Designing an antibody against a DUF4283 protein

A histidine on a helix of the target, a DUF4283 domain-containing protein from Buddleja alternifolia, touches both chains of the starting antibody Fv. Around it lies a site built from helices, strands and loops. All structures and outcomes here come from computation, and none has been checked by experiment.

Target sequence: MRVLKSNPDFDPKDESPILPIWIKVLGLKPYWFHRQFLFHVASLIGKPLKLDEATTEIANPVMARICVEINILERLQQEIPVQVGDKICTLKIQYEGIS

Starting antibody: VH: QVQLVQSGAEVKKPGASVKVSCKASGYTFTDAGISWVRQAPGQGLEWMGVIYDEDDTSYAQKLQGRVTMTTDTSTSTAYMELRSLRSDDTAVYYCARLLPTLMDVWGQGTTVTVSS VL: DIQMTQSPSSLSASVGDRVTITCRASEDIIKFLSWYQQKPGKAPKLLIYAASILQTGVPSRFSGSGSGTDFTLTISSLQPEDFATYYCQQLYSKSTFGQGTKLEIK

A model of the two together, with the target as the first chain:
Amino acid sequence: MRVLKSNPDFDPKDESPILPIWIKVLGLKPYWFHRQFLFHVASLIGKPLKLDEATTEIANPVMARICVEINILERLQQEIPVQVGDKICTLKIQYEGIS
Amino acid sequence: QVQLVQSGAEVKKPGASVKVSCKASGYTFTDAGISWVRQAPGQGLEWMGVIYDEDDTSYAQKLQGRVTMTTDTSTSTAYMELRSLRSDDTAVYYCARLLPTLMDVWGQGTTVTVSS
Amino acid sequence: DIQMTQSPSSLSASVGDRVTITCRASEDIIKFLSWYQQKPGKAPKLLIYAASILQTGVPSRFSGSGSGTDFTLTISSLQPEDFATYYCQQLYSKSTFGQGTKLEIK
């Protein structure tokens, strides 16, 4: 089986499909820019490795960039619903290098 | 260092109200919510509600109508008011810093005793 | 409301034992599950969040697993300081706690 066109460096016969991928998490509220929350979101997708410190240093950002170890052969989450009290906030996930 | 420091113990009669304060330090107060949890003597933890700001509150169903949670951002302080107190409201009341999916730092607790 | 049922309600164990505590949600909560340790007279202490992520400063003998409705806290080799009450908490919708598991020395 061949990997999708957006994963050009993958060879499934001899290599693990688990790769470090940068993701962008969109739709964040300002008070969600803590490492613990961001890693919690990333852990729903894969194994979180590190944050892009440039993104997290910008005041009131609505996007975070996180490096996550992901199995690229599985279907990738595009949205994550987060319930905050009585509200549902849907976060959108963009995978860099995958389309 | 993140800290939450609560107001002191209170003794109240049935029918009264109590307002517990929770002063935050060591972080930007508006970057996180505050959740309130109580624990009756010898019992488990009971979630009471959460406040992110005045427009984003949620209360436990059984407390709806008796509880109000507020904040004062100028003093980095959260408040929980419980009205129409009953003897079964006797508990230790905790505040905790709420990141949307976890509660990482807890106050020391405030004992509220409701007795006639 | 989402009910959280812990099992067992109490447990006796010896230092060095492997201990497993389970928590079941009445609805799918994905991984919005935290575990807490509480000692008498003290506030609860966060151990694990997002079902499996260890809080900073918590010993690696604690681990968590599960998703959906079934969750597990494991202590791989009990230490004297681990005798406490343990709570799970869902943070998916109007948070609720499990009833607690009291872990006692045998």

Numbering runs sequentially along each chain, and residues with no chain label belong to the target. The histidine, H40, shares its helix with Q36, F37, S43 and L44, while I80 through I88 form two strands and the turn between them. Each mutant is built on and compared with the current lead, the best design so far.

1. What happens when heavy-chain S58->G removes a side chain from CDR-H2? The mutant is predicted to bind better and becomes the current lead. The serine rests against target G85 and hydrogen-bonds to D86, whereas glycine only grazes them, and heavy-chain D56 gains a hydrogen bond to target Y31. Extra room or flexibility may let the loop settle better against the target's turn.

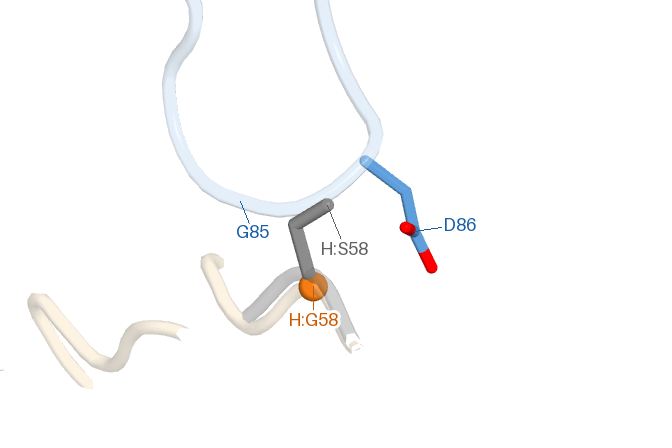
Heavy-chain S58->G near target G85 and D86, with the old binder laid onto the new pose, the old side chain gray, the new residue orange and target residues blue. These views use one predicted model apiece and draw its polar contacts as dashes; the description keeps to bonds found in a majority of the models.

2. Does an aromatic ring in CDR-H3, through heavy-chain L99->F, help or hurt? It is expected to help, and the edit is kept. Phenylalanine retains the leucine's contacts with target Q36 and H40 and also reaches F37. Its broad face probably covers the helix well enough to outweigh a lost hydrogen bond between heavy-chain T101 and target H40.

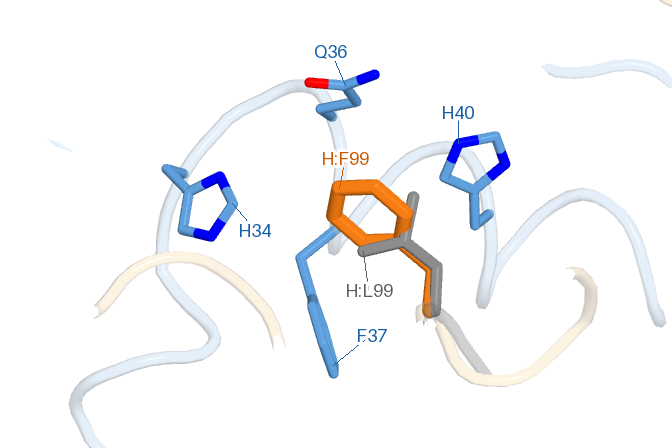
Heavy-chain L99->F with target H34, Q36, F37 and H40.

3. How does heavy-chain D104->N in CDR-H3 fare together with light-chain F32->P in CDR-L1? Predicted affinity decreases sharply, and both edits are dropped. In the current lead, the aspartate only brushes target Q36, while the phenylalanine lies against L44 and I80. The mutant cannot be placed reliably, so its contacts are unknown. Proline could remove hydrophobic packing and distort the loop, but the two edits cannot be judged separately.

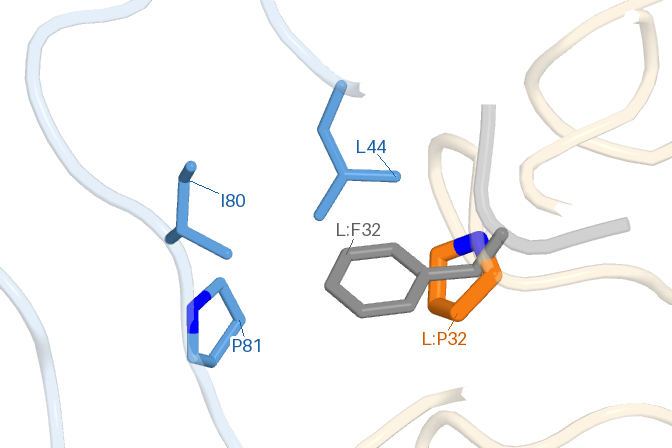
Light-chain F32->P with target L44, I80 and P81.

4. What if CDR-H2 takes both heavy-chain T57->S and G58->L? The pair is predicted to destabilize the complex greatly, so the current lead stands. Before the edits, the threonine's backbone hydrogen-bonds to that of target D86, and the glycine skims G85 and D86. No dependable arrangement emerges afterward. Leucine may crowd this close approach of backbones, though the serine could also contribute.

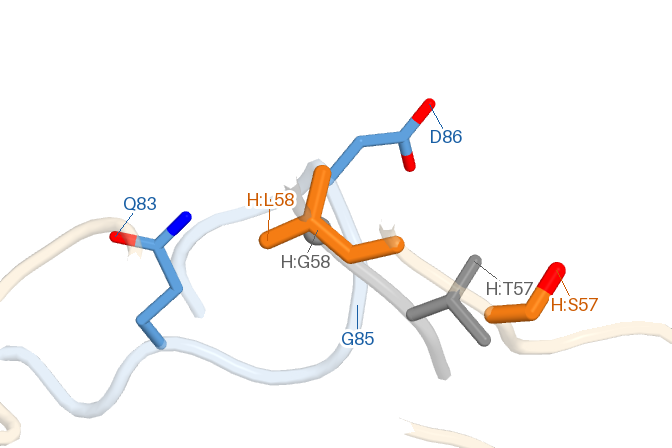
Heavy-chain T57->S and G58->L with target Q83, G85 and D86.

5. What does a smaller, polar residue in CDR-L2, light-chain I53->S, do? Predicted affinity increases, making this the current lead. Isoleucine presses on target S43, which the new serine hardly reaches, and a salt bridge between heavy-chain D56 and target K29 disappears. These losses do not explain the gain, although a bulky hydrophobic group may be a poor neighbor for this polar spot.

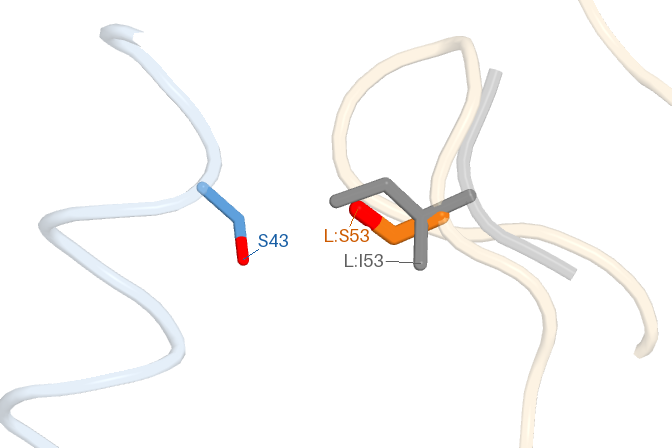
Light-chain I53->S beside target S43.

6. How does adding a hydroxyl in CDR-L1, with light-chain F32->Y, turn out? The mutant is predicted to bind worse and is set aside. Tyrosine stays on target L44 and hydrogen-bonds to the backbone of P81, but loses I80. Light-chain I30 shifts from target Q77 to P81, and light-chain S93 gains a hydrogen bond to target Q83. The new bonds apparently cannot repay the disturbed hydrophobic packing.

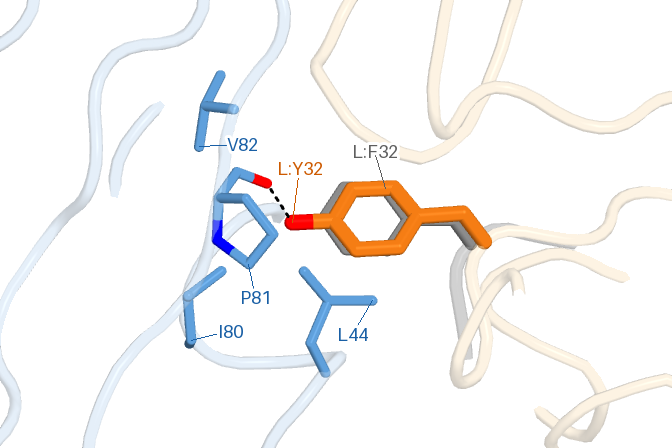
Light-chain F32->Y with target L44, I80, P81 and V82.

7. What follows when heavy-chain F99->N puts a small amide in CDR-H3? The edit is expected to hurt badly, so phenylalanine stays. The ring covers target Q36, F37 and H40, while the mutant's position on the target is too uncertain to describe. Taken with the earlier leucine, this suggests that the position rewards a large nonpolar surface.

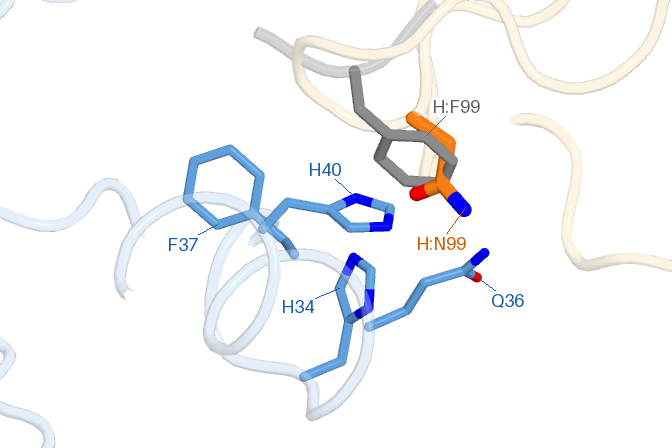
Heavy-chain F99->N, laid onto the earlier design's pose, with target H34, Q36, F37 and H40.

8. And what about a ring at the next CDR-H3 position, heavy-chain P100->F? Predicted affinity decreases, and proline is retained. Proline touches target F37 and V82, to which phenylalanine adds W32, H40, V41 and L44. The light chain gains hydrogen bonds to target S43 and Q83, but heavy-chain D31 loses its backbone bond to target H34, and heavy-chain T101 leaves target L44. The ring may win its contacts by displacing neighbors and sacrificing proline's rigidity.

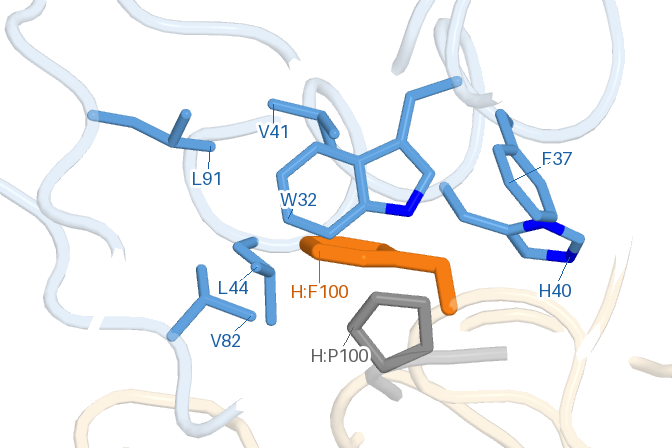
Heavy-chain P100->F among target W32, F37, H40, V41, L44 and V82.

9. Does the framework edit light-chain Y49->V make a difference? The mutant is predicted to bind far worse and is discarded. Tyrosine spans target H40 and S43, but valine reaches only H40. Heavy-chain F99 also shifts from target H40 to H34, while heavy-chain P100 picks up target W32 and heavy-chain D104 hydrogen-bonds to target Q36. The tyrosine seems to help seat the helix against both chains.

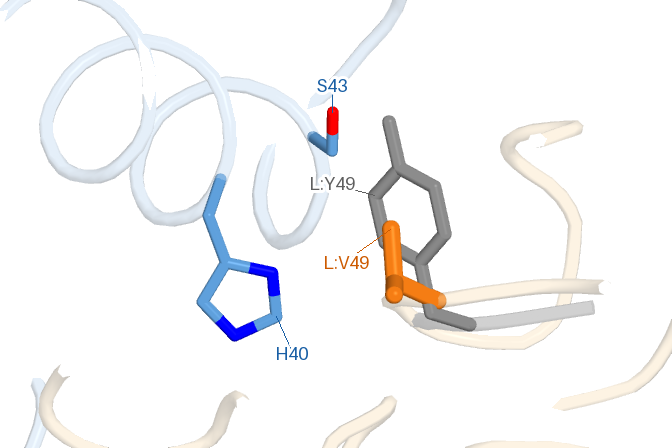
Light-chain Y49->V with target H40 and S43.

10. How does an acid at the same position, light-chain Y49->D, compare with the current lead? It is predicted to destabilize the complex, so tyrosine remains. Aspartate gives up target S43 but hydrogen-bonds to H40, as does heavy-chain T101. Meanwhile, heavy-chain F99 loses target H40 and heavy-chain D31 loses target H34. Polar bonds to the histidine may partly compensate for the ring, which would fit a smaller penalty than valine's.

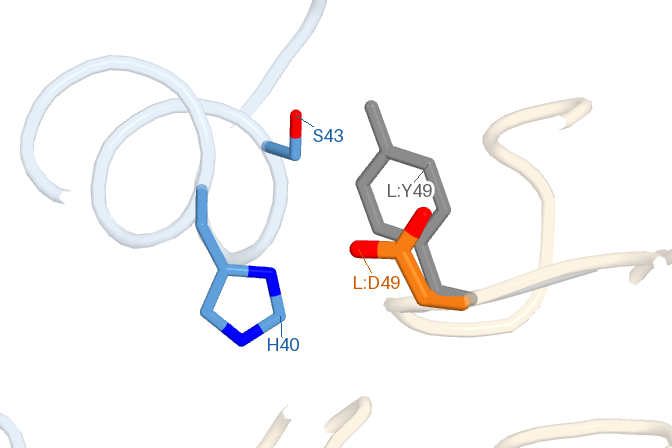
Light-chain Y49->D with target H40 and S43.

11. What comes of pairing light-chain K31->R in CDR-L1 with light-chain S53->D in CDR-L2? Together they are expected to hurt, and neither is kept. Arginine lies against target L44 just as lysine does, and aspartate turns a faint contact with S43 into a hydrogen bond. These contacts offer no clear reason for the decline, and either edit could be responsible.

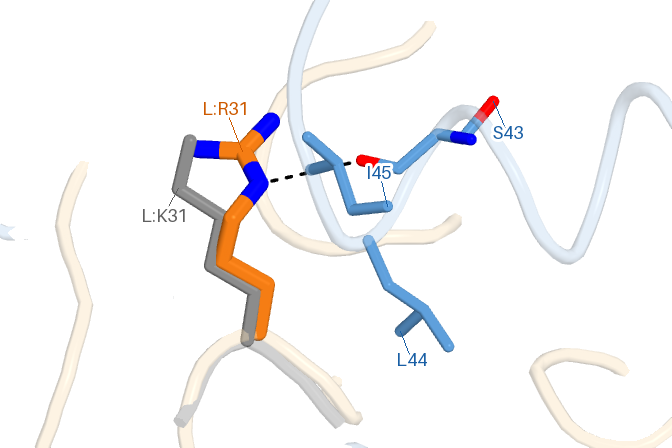
Light-chain K31->R with target S43, L44 and I45.

12. Which way does light-chain Y49->R combined with light-chain S53->G move the prediction? Predicted affinity decreases, leaving the current lead in place. Arginine only skims target H40, and neither new residue holds on to S43. Hydrogen bonds appear elsewhere, to target Q36 and Q83. Losing the tyrosine's packing is a plausible cause, given the other edits there, though glycine may share the blame.

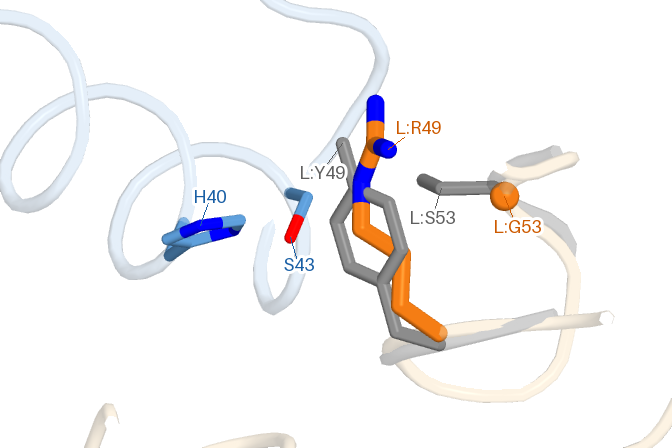
Light-chain Y49->R and S53->G with target H40 and S43.

13. Does lengthening an acid in CDR-H2, by heavy-chain D56->E, matter? Predicted affinity is essentially unchanged, and aspartate stays. Both acids hydrogen-bond to target Y31 and rest on V84, but the salt bridge moves from K87 to K29. Exchanging one lysine partner for another looks like an even trade.

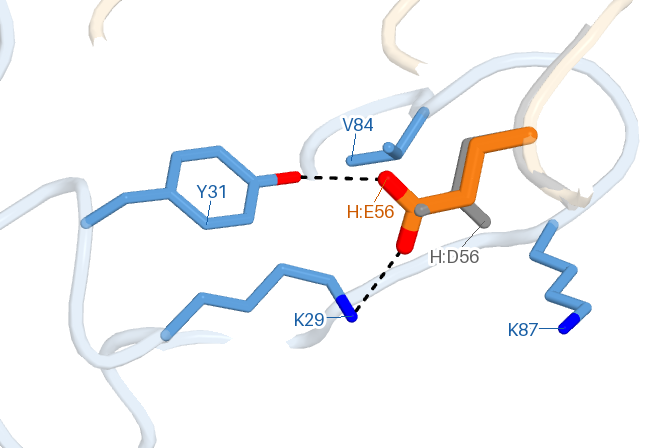
Heavy-chain D56->E with target K29, Y31, V84 and K87.

14. What is the effect of removing a charge at the base of CDR-H3 with heavy-chain R97->Q? The mutant is predicted to bind about as well, and the edit is not adopted. Arginine has only a glancing contact with target Q36, and glutamine has no lasting one, so there is probably little at stake here.

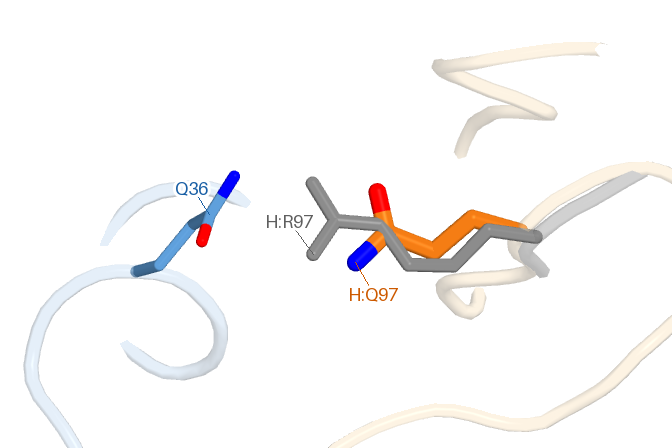
Heavy-chain R97->Q near target Q36.

15. How do heavy-chain T101->I in CDR-H3 and light-chain S93->R in CDR-L3 fare together? They are predicted to stabilize the complex, and both join the current lead. Isoleucine keeps the threonine's contact with target L44 and adds H40. Arginine lies against target I88, whereas the serine scarcely meets Q83. Both may add useful nonpolar contact, arginine through its long carbon stem, but neither can be credited alone.

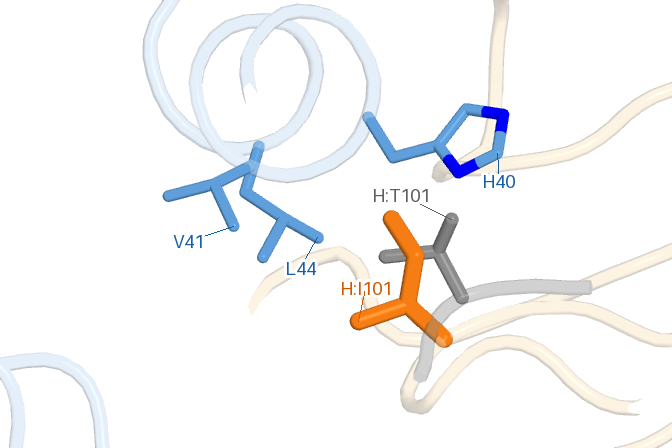
Heavy-chain T101->I with target H40, V41 and L44.

The best design overall carries heavy-chain S58->G, L99->F and T101->I with light-chain I53->S and S93->R. It is predicted to bind far better than the starting antibody, and its interface is modelled with confidence.

Final antibody: VH: QVQLVQSGAEVKKPGASVKVSCKASGYTFTDAGISWVRQAPGQGLEWMGVIYDEDDTGYAQKLQGRVTMTTDTSTSTAYMELRSLRSDDTAVYYCARLFPILMDVWGQGTTVTVSS VL: DIQMTQSPSSLSASVGDRVTITCRASEDIIKFLSWYQQKPGKAPKLLIYAASSLQTGVPSRFSGSGSGTDFTLTISSLQPEDFATYYCQQLYRKSTFGQGTKLEIK

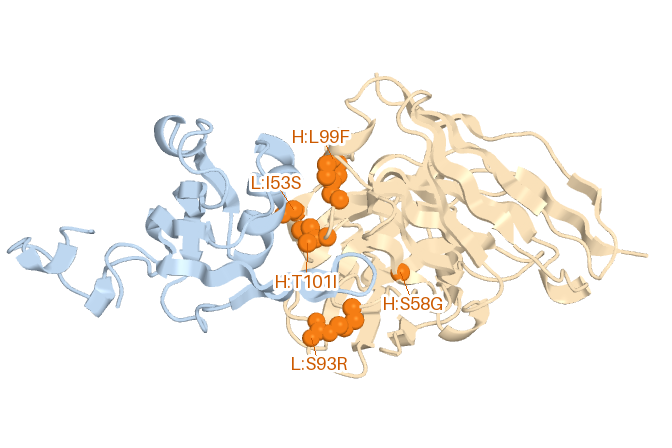
The whole final complex, with the target pale blue, the binder pale orange and side chains that differ from the start as orange spheres.

Against this target, the predictions favor well-fitted nonpolar cover for the helix bearing H40 and L44. That means aromatic rings at heavy-chain 99 and light-chain 49 against the histidine, phenylalanine at light-chain 32 across target L44 and I80, and a compact proline at heavy-chain 100 against target W32, F37 and V82. Isoleucine at heavy-chain 101 and arginine at light-chain 93 are favored as a pair.

Near the target's turn, the predictions favor glycine at heavy-chain 58, next to the backbone hydrogen bond from heavy-chain T57 to target D86, and accept either acid at heavy-chain 56 to pair with a target lysine. Beside target S43, they prefer serine to isoleucine at light-chain 53.

They argue against replacing the three rings with smaller or more polar side chains, against a bulky ring at heavy-chain 100 and, less certainly, against crowding the turn. Extra hydrogen bonds are a poor guide here, since several mutants gain them and are still predicted to bind worse.